The target was a bacterial GrpB family protein.

Target sequence: MERPVVVTDYDPQWPIMYEEEKAQILSVIGGKILAIEHIGSTAVPSLGGKPIIDVMVGVRRLYIAKKCIEPLATIGYEYVPQYEVSIPDRRYFRKGPPERHRHLHMIKLGSNFWESHILFRDYLRAHPETAQEYYELKKELAARFGSDSLGFTDAKSEFIESVVKKAQAKKSR

Starting minibinder: MGAAEALKEHAKKAVENPTLENIEEGMFWHLKLREKARWAFDESGEEDLEEFLRIWNKLEKLKKEVLQ

Predicted starting complex, target first:
Amino acid sequence: MERPVVVTDYDPQWPIMYEEEKAQILSVIGGKILAIEHIGSTAVPSLGGKPIIDVMVGVRRLYIAKKCIEPLATIGYEYVPQYEVSIPDRRYFRKGPPERHRHLHMIKLGSNFWESHILFRDYLRAHPETAQEYYELKKELAARFGSDSLGFTDAKSEFIESVVKKAQAKKSR
Amino acid sequence: MGAAEALKEHAKKAVENPTLENIEEGMFWHLKLREKARWAFDESGEEDLEEFLRIWNKLEKLKKEVLQ
């Protein structure tokens, strides 16, 4: 079963969907978290990508995730621990059908993982030409790699890392 | 050769010839790709993570079989 990697055009409803999701999340775990941010491609105007609303939630320590399992379940989030071997500095929840996919990434506030996601998003928001480069790269990689999702991710990460380094250099000047 | 390509090559080699050396080489590249691209996975959704995890689980199973 080969599935091509698909990149879709930006949908101006994505920020609205994020704000609705943020309100739901805060209503059940707002007292346990320190920050909440819209991340991923849907957080950057004019940037295309998978139509997934990525919400990043900042916590003091990752063990807080266990206290969030039941509250988040009341609004349709499932705790998904199987990827922790691959991403040990994140705790992950997802919201399934019938709604569009919503992904919640719980991350230690102020960690390098947290800072890098914010720097990447903010840089692309401030540099539309770089956001366009990223979009064109994602389309090129999707065509080149087809259903090879790991190859897609590997090649994409080089671009993401270069942008984060640029963003870090600007802040330190 | 990119880390994803190296992982696939050595994981395939470990499946075809499950020696401890081949299995551990695949695990090395798994960890390399994890470190290189760990936060890019969350942007890409679950498909990349499922394949990544499937490869690790296969290597772990082979390692258990070779050791006991």

Every structure and binding effect described here was predicted by computer, and none was measured.

## Design 1: Arg38Lys/Glu50Ala

In the starting binder, loop residue Arg38 formed a salt bridge with target Asp89 and lay against Phe113, while Glu50 in helix 3 hydrogen-bonded to target Tyr83. The double edit was predicted to be tolerated, and the start remained the working design.

Lys38 kept target Phe113 and exchanged the salt bridge for hydrogen bonds to Asn112 and, through its backbone, His117. Ala50 hardly reached target Tyr83. Gains and losses may have cancelled.

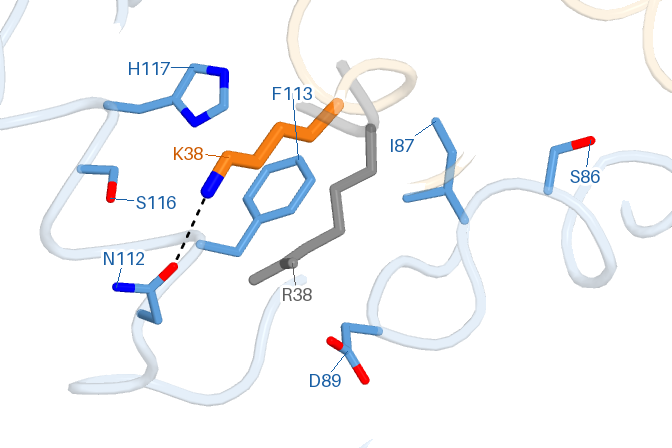
Arg38Lys, with the old side chain in gray, the new one in orange and target residues including Asp89, Asn112, Phe113 and His117 in blue. In every panel, a dashed line is a polar contact in that particular model; the discussion ignores those that don't recur across predictions.

## Design 2: Glu43Tyr/Glu47Gln

Two binder acids were replaced: Glu43 in the loop, which hydrogen-bonded to target Ser41 and Tyr134, and Glu47 in helix 3, which paired with target Lys50. The ranking hardly moved, and neither edit was kept.

Tyr43 settled among target Ile39, Asp54, His105 and His117, and Gln47 hydrogen-bonded to the backbone of target Arg3. These new partners plausibly made up for the old ones.

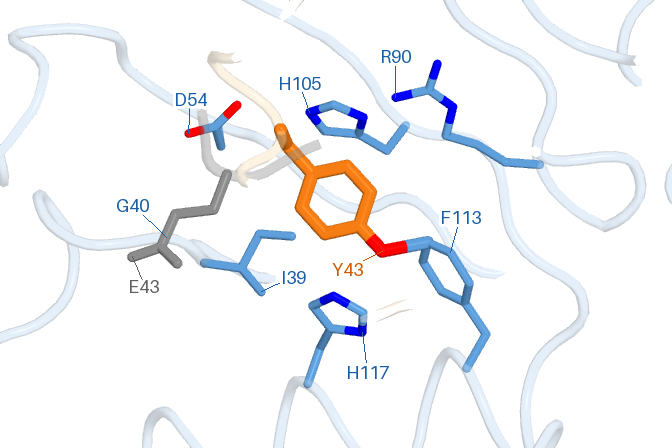
Glu43Tyr with target Ile39, Asp54, His105 and His117.

## Design 3: Glu43Phe

Here binder Glu43 alone changed, to a ring unable to make its hydrogen bonds with target Ser41 and Tyr134. This was predicted to be harmless, though no improvement, so the working design stood.

Phe43 rested against target His117, Phe120 and Ile160, while binder Trp39 lost touch with His117. Nonpolar contact seems to have roughly replaced the polar bonds.

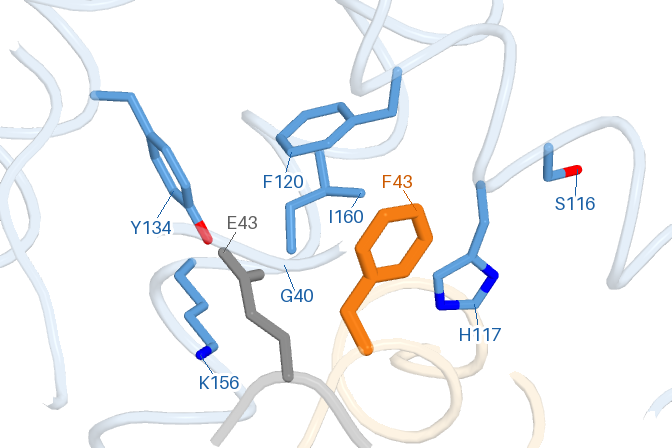
Glu43Phe beside target His117, Phe120, Tyr134 and Ile160.

## Design 4: Leu49Gln

Leu49, in binder helix 3, sat against target Tyr83 and Ile87. With glutamine there, the modelled interaction got stronger, and this became the working design.

Gln49 held on to target Tyr83 and added hydrogen bonds to Ser86 and Arg90. The likely reason for the gain is that this patch mixes greasy and polar groups: glutamine's methylenes can lie on the ring while its amide reaches partners that leucine cannot satisfy.

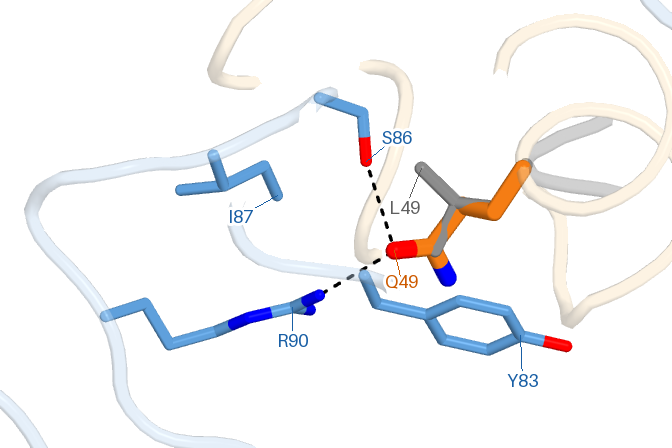
Leu49Gln among target Tyr83, Ser86, Ile87 and Arg90.

## Design 5: Glu43Ala

Binder Glu43 now had a salt bridge to target Lys156 as well as its bonds to Ser41 and Tyr134. Cutting it back to alanine left the rank about level, and the edit was not adopted.

Ala43 only grazed target Lys156. Those polar bonds apparently gave little net benefit, perhaps because stripping water from a carboxylate costs about as much as they return.

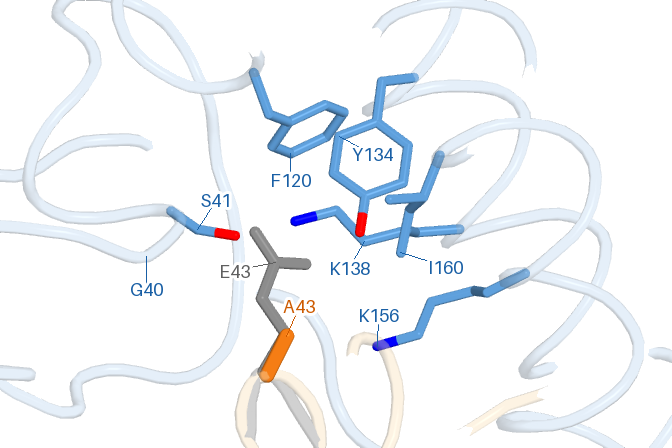
Glu43Ala with target Ser41, Tyr134 and Lys156.

## Design 6: Leu33Met/Asp42Ser

Leu33 in binder helix 2 touched target Asp154, and Asp42 in the binder loop contacted target His105 and hydrogen-bonded to His117. The double edit ranked higher and was carried forward.

Met33 reached target Leu150 in addition to Asp154, while Ser42 kept the histidine hydrogen bond with a smaller, neutral side chain. Either the added hydrophobic contact or the removed charge could have helped, and the two were not tested apart.

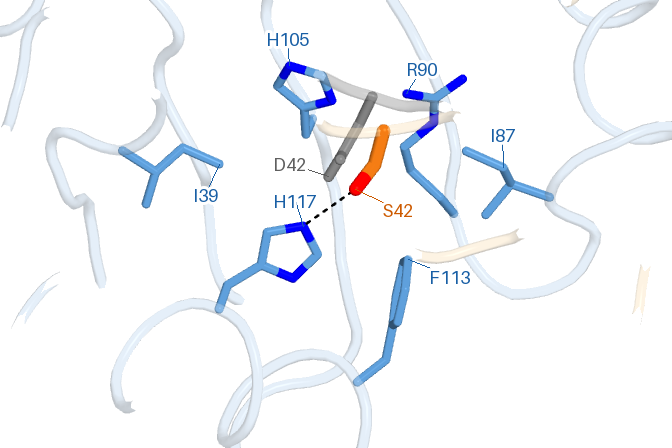
Asp42Ser near target His105, Phe113 and His117.

## Design 7: Arg34Ala

Arg34, in binder helix 2, lay across target Ser86 and Pro88. Shortening it to alanine was predicted to be damaging, so arginine stayed.

Ala34 still met target Ser86 but no longer Pro88, and several contacts slipped elsewhere, including binder Phe41 on target Leu150. The long side chain may have helped seat this edge of the interface.

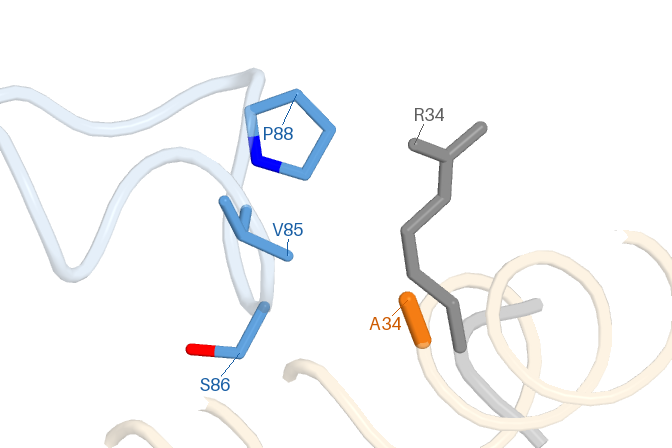
Arg34Ala facing target Val85, Ser86 and Pro88.

## Design 8: Arg34Ala/Gln49Leu

The same truncation beside target Ser86 and Pro88 was combined with leucine in place of binder Gln49, the hydrogen-bond partner of target Ser86 and Arg90. This ranked far worse than the working design and was dropped.

Leu49 returned to target Tyr83 and Ile87 without either bond. Since Arg34Ala alone had cost less, the comparison again favored glutamine over leucine.

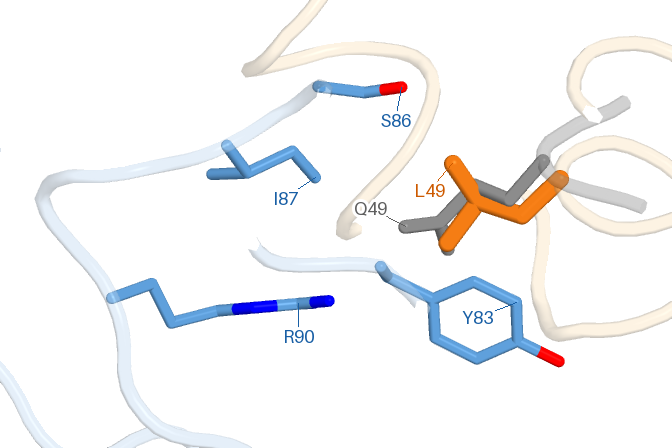
Gln49Leu with target Tyr83, Ser86, Ile87 and Arg90.

## Design 9: Leu7His/Ile55Gln

Binder Leu7 in helix 1 and Ile55 in helix 3 each made only glancing contact with target Leu150. Making both polar weakened the modelled interaction, and the working design was retained.

The new residues were just as marginal to the interface, but binder Ala3 and Met33 lost contacts with target Asp154, and Ala4 with target Leu150. The effect may have been indirect, through the way the binder's helices fit together.

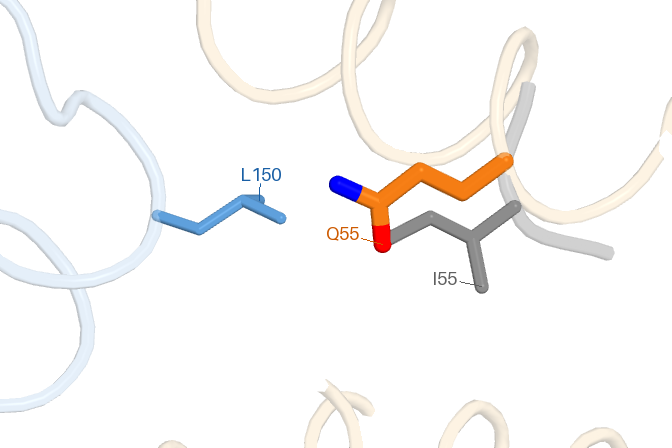
Ile55Gln and target Leu150.

## Design 10: Phe41Lys/Gln49Val

Phe41 in the binder loop nestled against target Ser86, Ile87, Leu150 and Thr153, while binder Gln49 touched target Tyr83 and bonded to Ser86 and Arg90. Replacing both was predicted to be very harmful, and neither edit was kept.

Lys41 retained only target Ile87, and Val49 only target Tyr83. Losing a broad aromatic contact together with the amide's hydrogen bonds probably explains the large drop, though each edit's share is unknown.

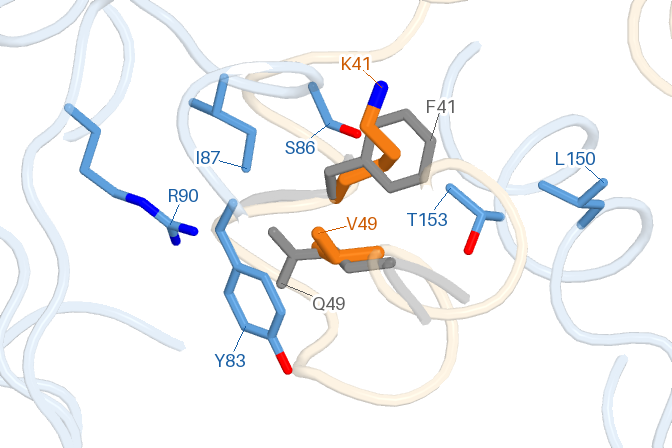
Phe41Lys/Gln49Val with target Tyr83, Ser86, Ile87, Arg90, Leu150 and Thr153.

## Design 11: Phe52Leu

Phe52, in binder helix 3, spanned target Val85, Ser86 and Leu150. The smaller leucine was predicted to be advantageous and entered the working design.

Leu52 kept target Ser86 and Leu150 but released Val85. Binder Arg34 now lay against that valine and hydrogen-bonded to its backbone, and binder Met33 gained target Thr153. Removing bulk may have let these neighbors settle closer.

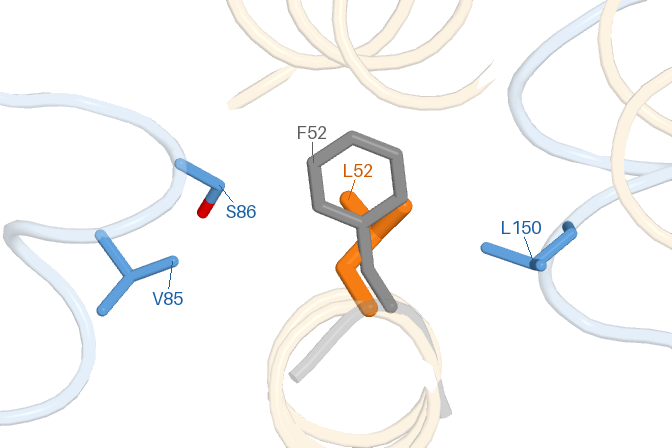
Phe52Leu between target Val85, Ser86 and Leu150.

## Design 12: Met33Ile/Trp39Asn

Binder Met33 covered target Leu150, Thr153 and Asp154. Trp39, in the binder loop, lay along target Ser157, Glu161 and Val164, with a hydrogen bond to the glutamate. The pair of edits ranked about the same and was not taken forward.

Ile33 touched only target Asp154, and Asn39 scarcely reached the target. However, binder Phe41 picked up target Ser116, Ile160 and Val164, so one aromatic ring may have stood in for the other.

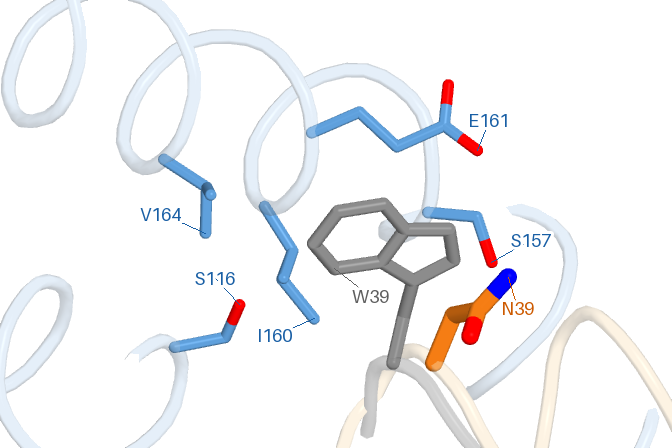
Trp39Asn alongside target Ser157, Ile160, Glu161 and Val164.

## Design 13: Ala4Phe

Ala4, in binder helix 1, fitted against target Leu150 and Asp154, with a backbone hydrogen bond to the latter. Phenylalanine ranked lower, so alanine remained.

Phe4 kept those contacts and added target Asp148, but binder Lys36 lost its salt bridge to target Glu158, and binder Arg34 no longer rested on target Val85. The ring probably shifted the binder at the expense of contacts farther away.

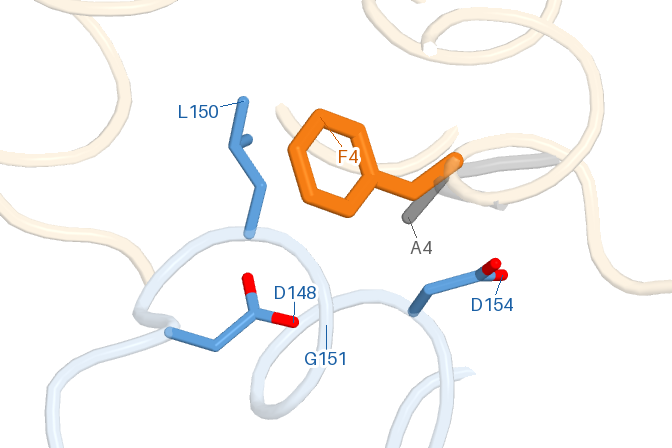
Ala4Phe with target Asp148, Leu150 and Asp154.

## Design 14: Glu47Arg/Gln49Met

Binder Glu47 formed salt bridges with target Arg3 and Lys50, while binder Gln49 touched target Tyr83 and Ile87 and hydrogen-bonded to Ser86. The modelled interaction was essentially unchanged by the two edits, and the working design stayed as it was.

Arg47 bonded instead to the backbones of target Arg3 and Ser147, and Met49 covered target Tyr83, Ser86 and Ile87. Unless the edits offset each other, a long, unbranched shape at position 49 may matter as much as hydrogen bonding.

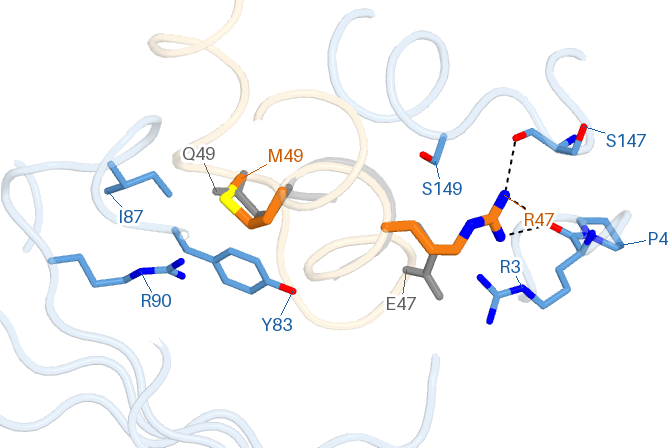
Glu47Arg/Gln49Met with target Arg3, Tyr83, Ile87, Ser147 and Ser149.

## Design 15: Phe41Asp/Asp48Thr

In the working design, binder Phe41 now sat among target Ile39, Arg90, His105, Phe113 and His117, and Asp48 in binder helix 3 hydrogen-bonded to target Ser149 and Thr153. Together the edits were predicted to be helpful, and both were kept.

Asp41 occupied a different site, forming a salt bridge with target Lys156 and a hydrogen bond with Tyr134. Thr48 bonded to target Thr153 and the backbone of Ser149, and binder Trp39 gained target Ser116 and His117. A rearranged loop with a well-paired charge is a plausible explanation, but neither edit was isolated.

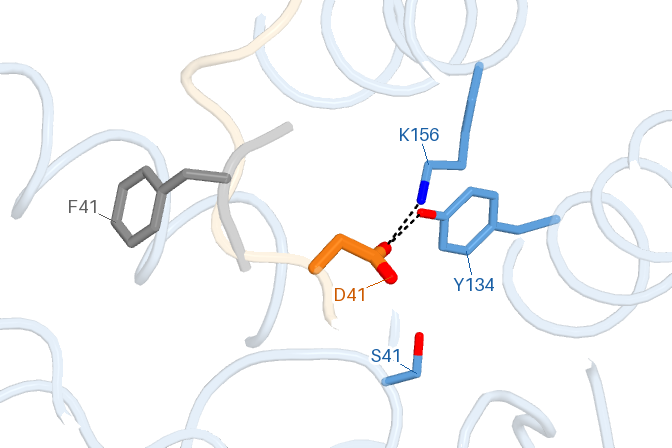
Phe41Asp, with the old binder laid onto the new pose, near target Ser41, Tyr134 and Lys156.

## Design 16: Leu7His

Binder Leu7, still only brushing target Leu150, was this time changed on its own. The design ranked worse and was set aside.

His7 was equally peripheral and no contacts were lost, so the interface does not explain the result. Histidine may simply fit the binder's own core less well, which could also have contributed in design 9.

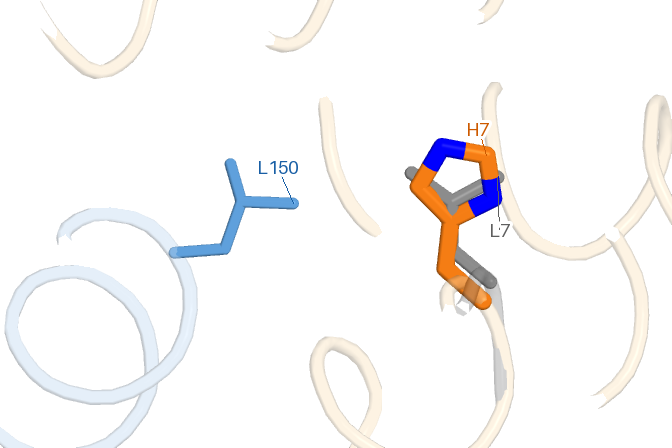
Leu7His and target Leu150.

## Design 17: Glu35Gln/Lys36Leu

In binder helix 2, Glu35 only skimmed target Glu161, whereas Lys36 formed a salt bridge with it and lay along target Asp154 and Ser157. With both charges removed, the modelled interaction got weaker, and the edits were discarded.

Gln35 had no lasting contact with the target. Leu36 preserved the surface contacts but not the salt bridge, which is the likeliest cause on this acidic target helix, although Glu35Gln could have contributed.

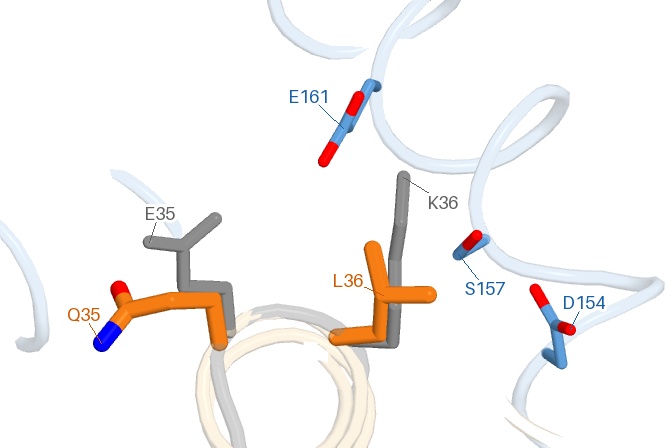
Glu35Gln/Lys36Leu opposite target Asp154, Ser157 and Glu161.

## Design 18: Arg34Met

Binder Arg34 rested on target Val85 and Ser86 and hydrogen-bonded to the valine's backbone. Methionine, also long but uncharged, was predicted to be harmful, leaving the working design in place.

Met34 touched only target Ser86, as alanine had. Length alone therefore seemed insufficient, and arginine's extra reach and hydrogen-bonding tip may both matter.

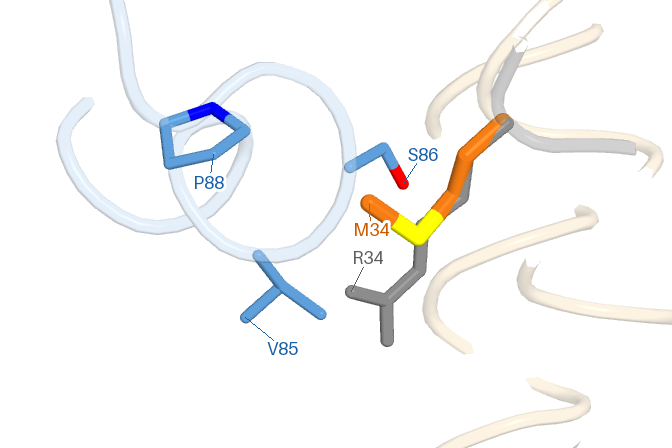
Arg34Met beside target Val85, Ser86 and Pro88.

## The final design and what the target favors

Design 15 was the best overall and ranked far better than the start, carrying Leu33Met/Phe41Asp/Asp42Ser/Asp48Thr/Leu49Gln/Phe52Leu.

Final sequence: MGAAEALKEHAKKAVENPTLENIEEGMFWHLKMREKARWADSESGEETQEELLRIWNKLEKLKKEVLQ

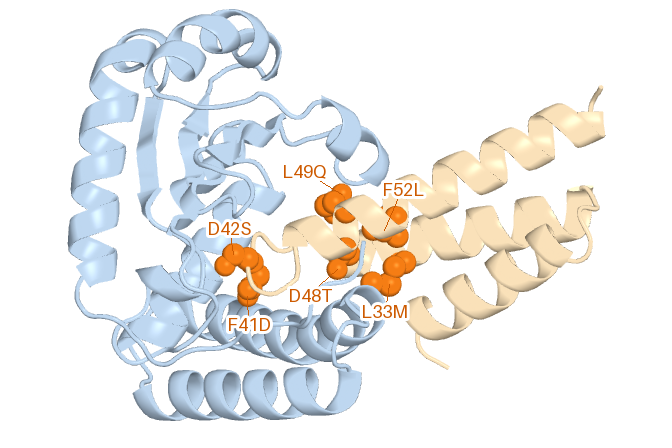
The whole final complex, with the target in pale blue, the binder in pale orange and side chains that differ from the start as orange spheres.

The predictions were clearest around target Tyr83 to Arg90. There they favored arginine at binder position 34, leucine over phenylalanine at 52, and glutamine over leucine at 49. Gln49 lacked its earlier hydrogen bonds in the final model, and methionine was tolerated in a double edit, so a flexible, unbranched side chain may be the main requirement.

Along target Ser149 to Glu161, they favored a small residue at binder position 4. With the weaker evidence of paired edits, they also favored Met33 against target Leu150, Lys36 near the target's acids, Asp41 beside target Lys156, and small hydroxyl side chains at 42 and 48. Binder position 43 accepted very different residues, while 38, 39, 47 and 50 tolerated changes made in pairs despite their convincing contacts.

The predictions argued against bulk at binder position 4, histidine in place of Leu7, alanine or methionine at 34, and branched hydrophobic residues at 49. Removing the charges at 35 and 36 together was also disfavored, as was lysine at 41 combined with valine at 49.